Client: The target is the KEOPS complex Pcc1-like subunit.

Target sequence: MPTFVHETTLAFSYSDSDRARIVGRSVRQEMGEIRGDRSTATVARDGETVTVTVGAADLVALRAGLNTWLSLVDVAERTAGCAGRATDSG

Starting binder sequence: LGLQALPLLVENLKELILSPKPPSHKILQKAVKMARKAAMAGADGSSEDVLKMKKMANDLFDAMESAKTLDEVLEILNGFDVKKYRKIRRRAFR

Co-folded model of the target and the binder:
Amino acid sequence: MPTFVHETTLAFSYSDSDRARIVGRSVRQEMGEIRGDRSTATVARDGETVTVTVGAADLVALRAGLNTWLSLVDVAERTAGCAGRATDSG
Amino acid sequence: LGLQALPLLVENLKELILSPKPPSHKILQKAVKMARKAAMAGADGSSEDVLKMKKMANDLFDAMESAKTLDEVLEILNGFDVKKYRKIRRRAFR
């Protein structure tokens, strides 16, 4: 299994296990499906924490990959959070 | 990301509806509108494949915004051909 020289793990913790599951499943479905910027990503969830590990051959590719996956997580969180925020009357 | 995120948005909305505490229909419609805004952001390409992705996305969101119940939205999401969309996406962006 190839391992890239540059690697960063992002961790996203939620107080609600449903939120972690929704975000984790949404993002994980795109693992291996979104390709770009000469990087790879793996997605895992352990309880209420979602982790995204991005690996790349150089720092430019790593930065691009991180931005991509942060954007994916952000979209999933905002969409799910919109429903949760409205449910909390807030 | 825009149109590239549509499969993620489809799964996200499905998981919201199927959660142990699903939102009301009105609240889900807010999530649908947010998802539409995210998918359409920066969708300015003129290639045939990008235009096809845009049409598929608009048809999906138009249907979901016209739905009256969570069950109708879920049926629409389940009917969306994610595999076809991903094939077009791969062609459009590679």

Consultant: Every structure and binding outcome we discuss is a computed prediction, with no laboratory measurement behind it.

Client: The first step is A38I, in the binder's second helix. What happens?

Consultant: The design is predicted to bind more tightly, and it becomes the running best. Alanine touches only target V75, whereas isoleucine also reaches target R78, and binder L8 picks up a contact with V75. The larger hydrophobic side chain probably fills space against the target helix.

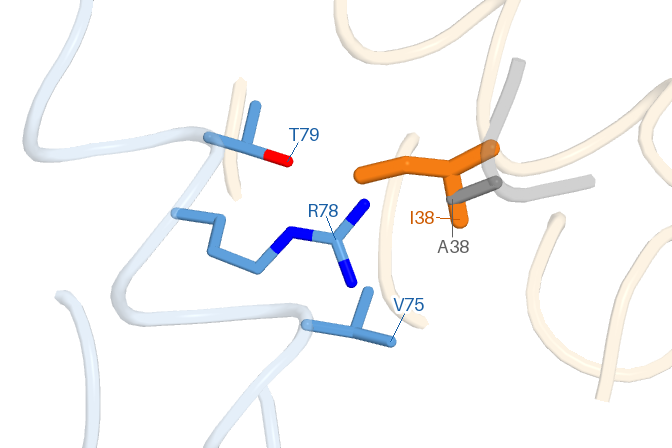
A38I beside target V75, R78 and T79, with the old side chain in gray, the new one in orange and target residues in blue. Each close-up shows one of several predicted models, with close polar atoms joined by dashes; the text follows the consensus of the predictions, so the two can differ.

Client: What about R86V, in the binder's fifth helix?

Consultant: The modelled interface deteriorates sharply, so R86 stays. Arginine forms a salt bridge with target E30, hydrogen bonds to target Q29 and rests against target E33. With valine, the binder cannot be placed reliably. This acidic patch seems to need a long, positively charged partner.

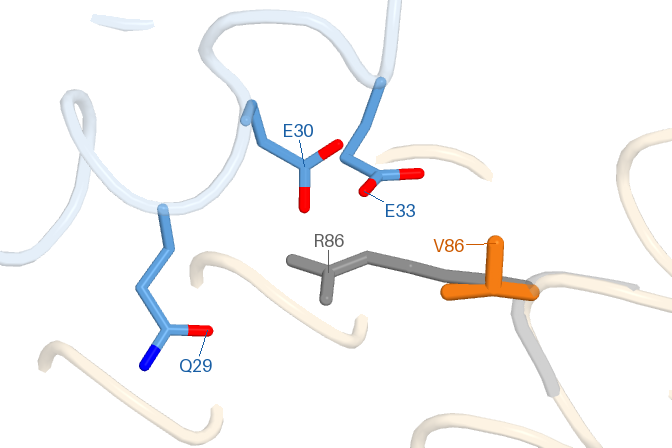
R86V overlaid on the earlier design's pose, with target Q29, E30 and E33.

Client: How does E11N, in the binder's first helix, compare with the running best?

Consultant: It is predicted to bind more weakly and is dropped. Both side chains lie against target S26 and Q29, but glutamate hydrogen bonds to Q29, while the shorter asparagine bonds to the backbone of target R25. Binder R86 also loses a hydrogen bond to Q29, so the cost may lie in disturbing that polar network.

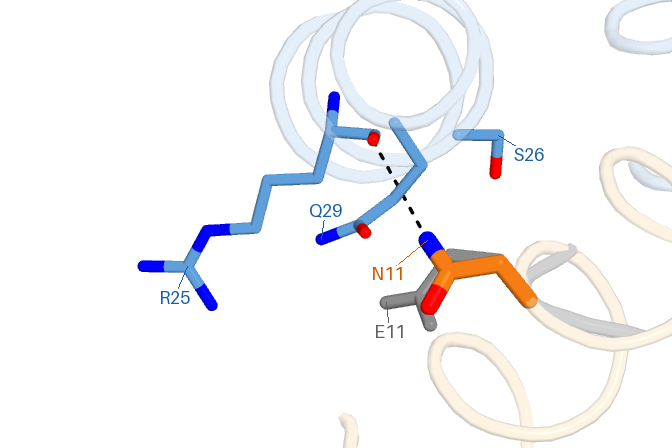
E11N with target R25, S26 and Q29.

Client: And R90W, in the fifth helix?

Consultant: Predicted binding is about the same, so the running best keeps R90. A salt bridge with target E33 gives way to tryptophan lying against target R35, and the new contact may offset the lost one.

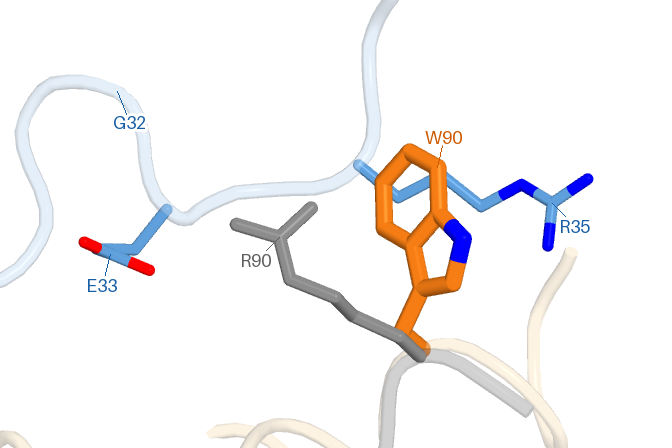
R90W near target G32, E33 and R35.

Client: What does L1R do, in the loop that begins the binder?

Consultant: The modelled interface deteriorates, and leucine is retained. It nestles against target S71 and L72, whereas arginine finds no lasting partner. A charged side chain probably prefers water to that partly hydrophobic surface.

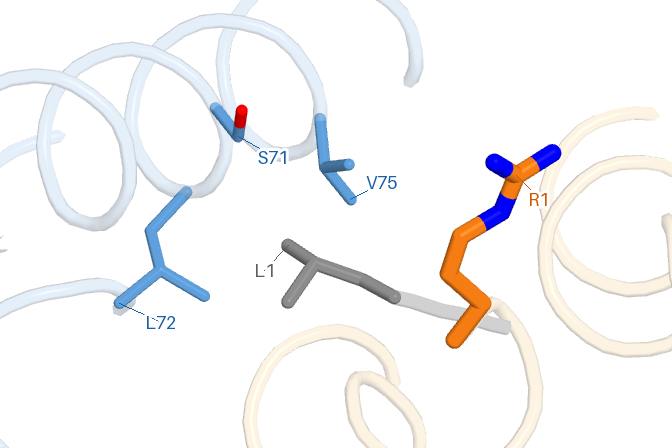
L1R with target S71, L72 and V75.

Client: The next step is L8F, in the first helix.

Consultant: That variant is predicted to bind far more weakly, so L8 remains. Leucine sits among target S26, V27, L72, V75 and A76, and with phenylalanine no dependable binding arrangement emerges. Both are hydrophobic, which suggests a problem of shape: the rigid ring may be too bulky for this pocket.

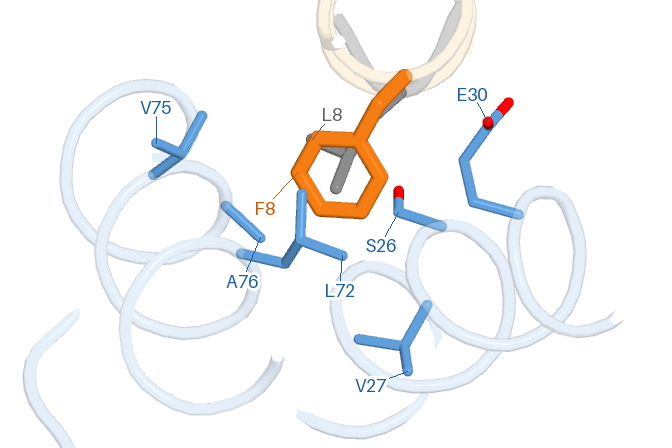
L8F among target S26, V27, E30, L72, V75 and A76.

Client: How does R89N fare, in the fifth helix?

Consultant: The modelled interface deteriorates severely, and the mutation is discarded. Arginine makes a salt bridge with target E30, which the short, neutral asparagine cannot form, and the variant's position on the target is uncertain. Like binder R86, it appears to anchor this helix through charge pairing.

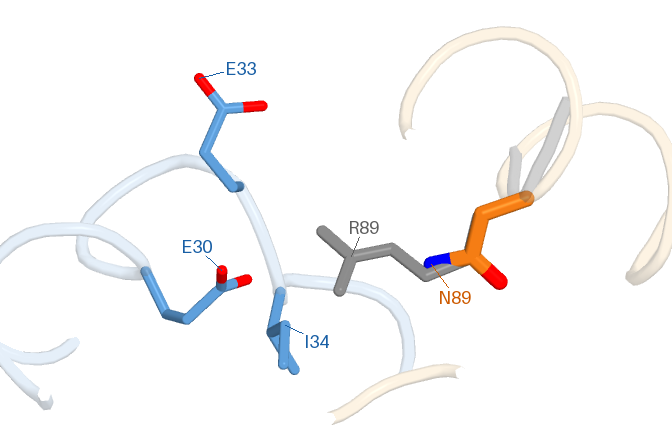
R89N overlaid on the earlier design's pose, with target E30, E33 and I34.

Client: What comes of E15W, in the first helix?

Consultant: The design is predicted to bind more weakly, so E15 stays. Tryptophan preserves the packing against target I22 and R25 but gives up glutamate's salt bridges with target R21 and R25. Bulk apparently does not make up for the missing negative charge.

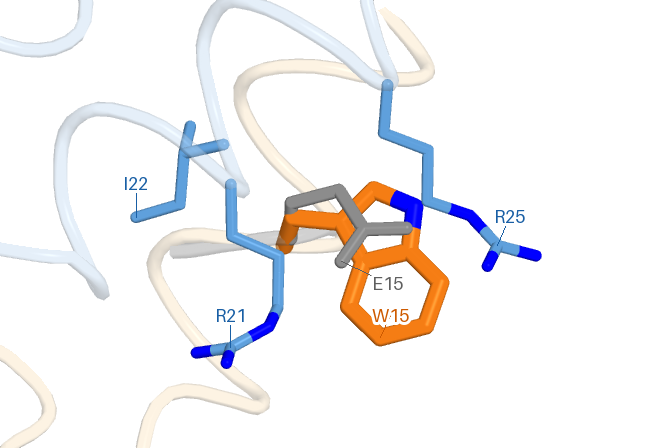
E15W with target R21, I22 and R25.

Client: And P23I, in the loop between the binder's first and second helices?

Consultant: The modelled interface holds about level, and the running best stands. Proline rests on target A83, which isoleucine only grazes, while binder I27 gains a contact with target T87.

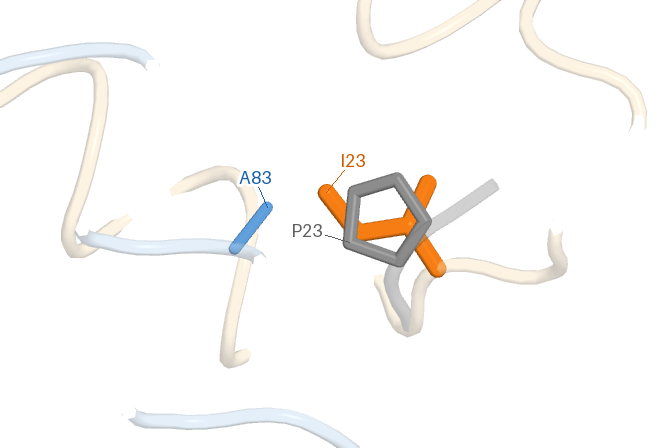
P23I beside target A83.

Client: What about P23S, at the same position?

Consultant: Predicted binding again hardly changes, and proline stays. Serine only brushes target A83, binder I27 gains target A86, and binder M34 loses target C82. Since a hydrophobic and a small polar replacement fare alike, this position probably contributes little.

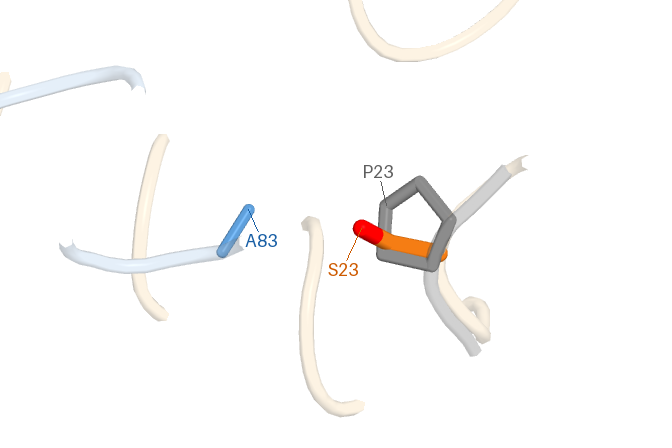
P23S beside target A83.

Client: What is the result of N12H, in the first helix?

Consultant: It is predicted to bind much more weakly and is not kept. Asparagine lies against target S26 and T79, hydrogen bonding to S26 and to the backbone of target A76 and A80. The histidine variant yields no trustworthy model of the complex. Its rigid, polar ring may fit poorly between these target helices.

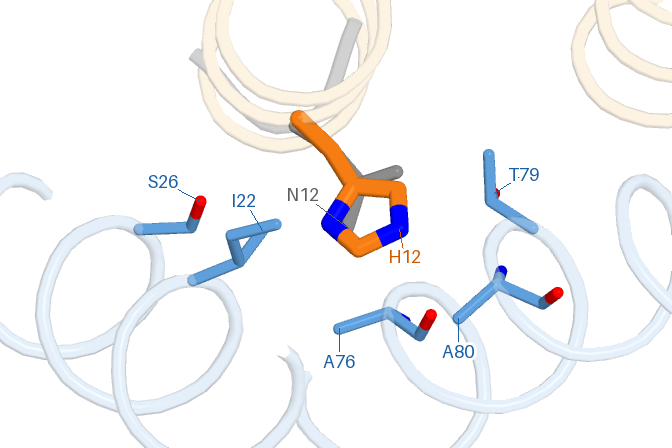
N12H among target I22, S26, A76, T79 and A80.

Client: How about P7S, earlier in that helix?

Consultant: The modelled interface deteriorates, so P7 remains. Proline scarcely meets target Q29 and E30, while serine hydrogen bonds to E30 and, through its backbone, to Q29. Binder L8 gains a contact with E30 too. These added contacts do not explain the decline.

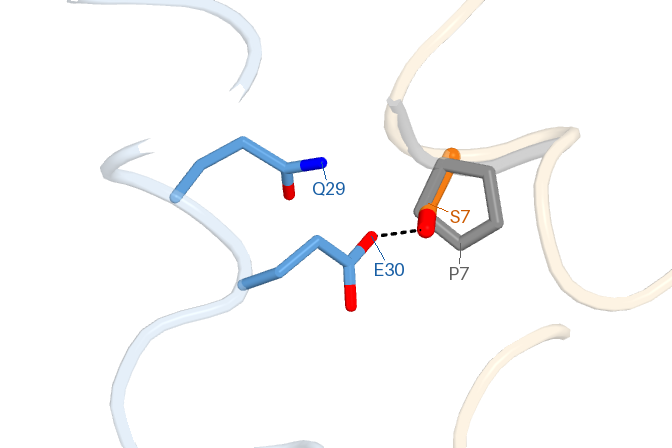
P7S with target Q29 and E30.

Client: What does E15S do, also in the first helix?

Consultant: This variant is predicted to bind far more weakly, and glutamate is kept. Serine cannot form the salt bridges with target R21 and R25, and the binder has no reliable placement. Tryptophan at least retains packing against target I22 and R25, so serine may cost more because it lacks both charge and reach.

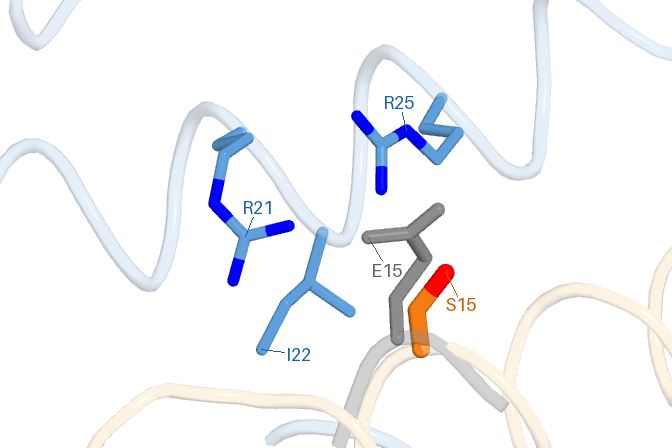
E15S with target R21, I22 and R25.

Client: And S19W, in the loop after the first helix?

Consultant: The modelled interface deteriorates, leaving the running best as it is. Serine only skims target D18 and R21, whereas tryptophan presses against both and hydrogen bonds to D18. The contacts offer no clear reason, but they show that touching more of the target need not help.

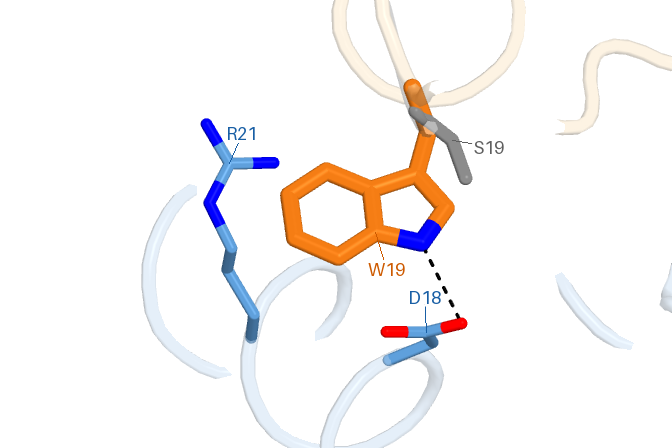
S19W near target D18 and R21.

Client: The next step is N12L, in the first helix.

Consultant: The design is predicted to bind far more tightly, and N12L joins A38I in the running best. Leucine gives up asparagine's side-chain hydrogen bonds, keeps the backbone one to target S26, and fits against target I22, S26, A76, T79 and A80. The gain comes even though binder L8 loses target V75 and binder L16 loses target A80. The pocket is largely nonpolar, so it probably suits leucine better than asparagine or histidine, whose polar groups are costly to remove from water.

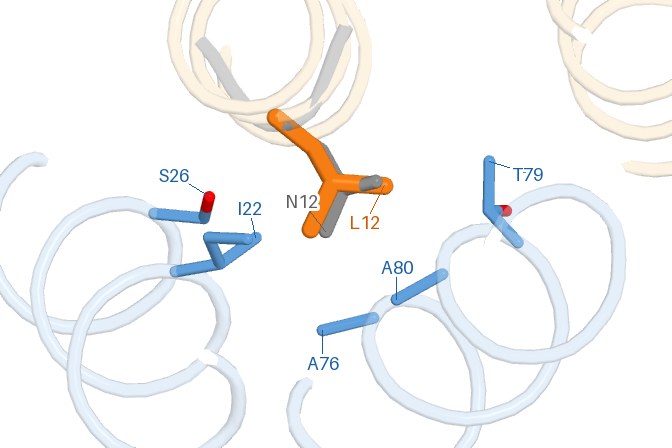
N12L among target I22, S26, A76, T79 and A80.

Client: What happens with I27N, in the second helix?

Consultant: The modelled interface improves, and this mutation is carried forward too. Isoleucine contacts target A83 and A86, and asparagine keeps only A83. Elsewhere, however, binder L16 regains target A80, binder K30 meets target C82, and binder A31 meets target A83. The smaller side chain may let its neighbours settle closer to the target.

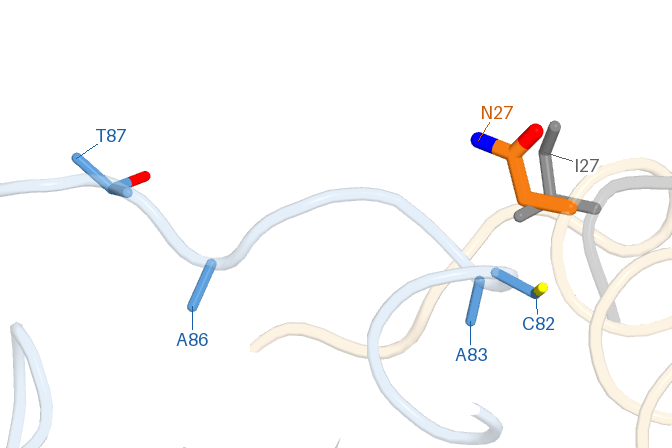
I27N with target C82, A83, A86 and T87.

Client: How does P20D compare, in the loop after the first helix?

Consultant: Predicted binding is essentially unchanged, so P20 stays. Proline leans on target D18, while aspartate puts a negative charge close to that acidic residue, and binder S19 gains a contact with target I22. Any repulsion may be screened by water or offset by that contact.

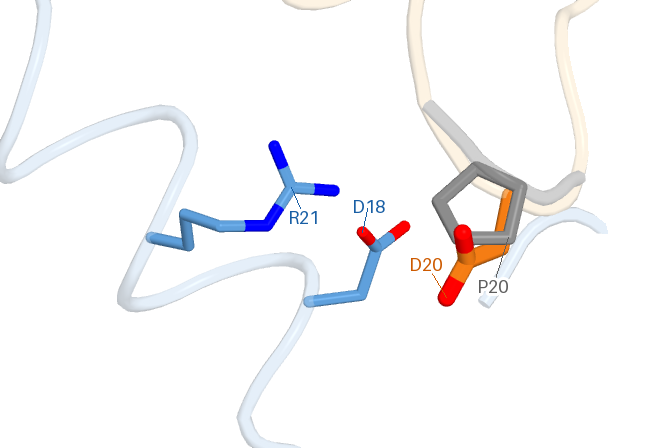
P20D near target D18 and R21.

Client: And L9T, in the first helix?

Consultant: The modelled interface is neither clearly better nor worse, and L9 is retained. Leucine contacts target V75 and T79, whereas threonine hardly reaches V75. Binder A5 comes into contact with V75, perhaps compensating.

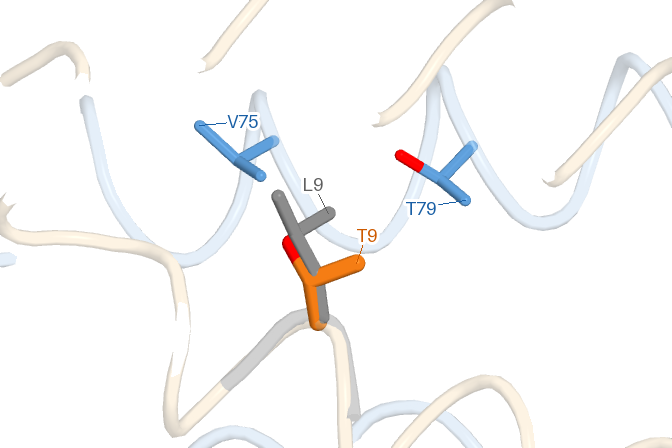
L9T with target V75 and T79.

Client: Which design is best overall?

Consultant: The one carrying A38I, N12L and I27N. It is predicted to bind far more tightly than the starting design, and its interface is modelled with confidence.

Its sequence: LGLQALPLLVELLKELILSPKPPSHKNLQKAVKMARKIAMAGADGSSEDVLKMKKMANDLFDAMESAKTLDEVLEILNGFDVKKYRKIRRRAFR

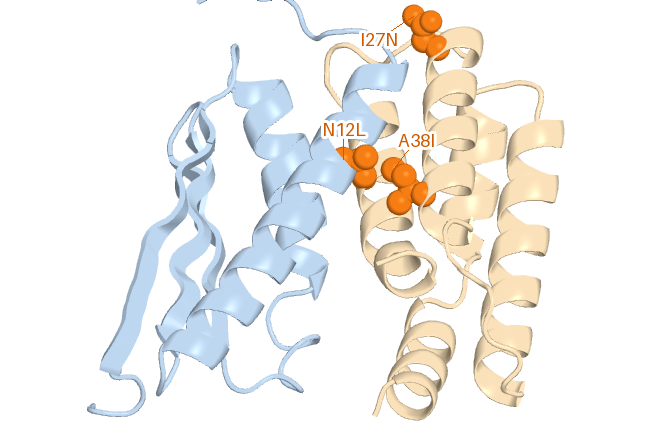
The whole final complex, with the target in pale blue, the binder in pale orange and the side chains that differ from the start as orange spheres.

Client: So what does this target want from a binder?

Consultant: The predictions favor a hydrophobic centre flanked by complementary charges. At the centre, leucines at binder positions 8 and 12 fit between the target helix bearing I22 and S26 and the one bearing L72, A76 and A80. Binder L1 extends the packing to target S71 and L72, and isoleucine serves better than alanine at binder position 38, beside target V75. At binder position 27, asparagine is favored over isoleucine, possibly because it helps its neighbours pack.

On one flank, the predictions favor glutamate at binder position 15, facing target R21 and R25. On the other, they favor arginines at binder positions 86 and 89, facing target E30, with binder E11 nearby against target Q29. Binder positions 9, 20, 23 and 90 tolerate the replacements tried.

The largest predicted losses come from putting rings into the central pockets, as in L8F and N12H, or from swapping the charged anchors at 15, 86 and 89 for short, neutral side chains. L1R, E11N and E15W are also best avoided, as are P7S and S19W, which add hydrogen bonds yet are predicted to bind more weakly.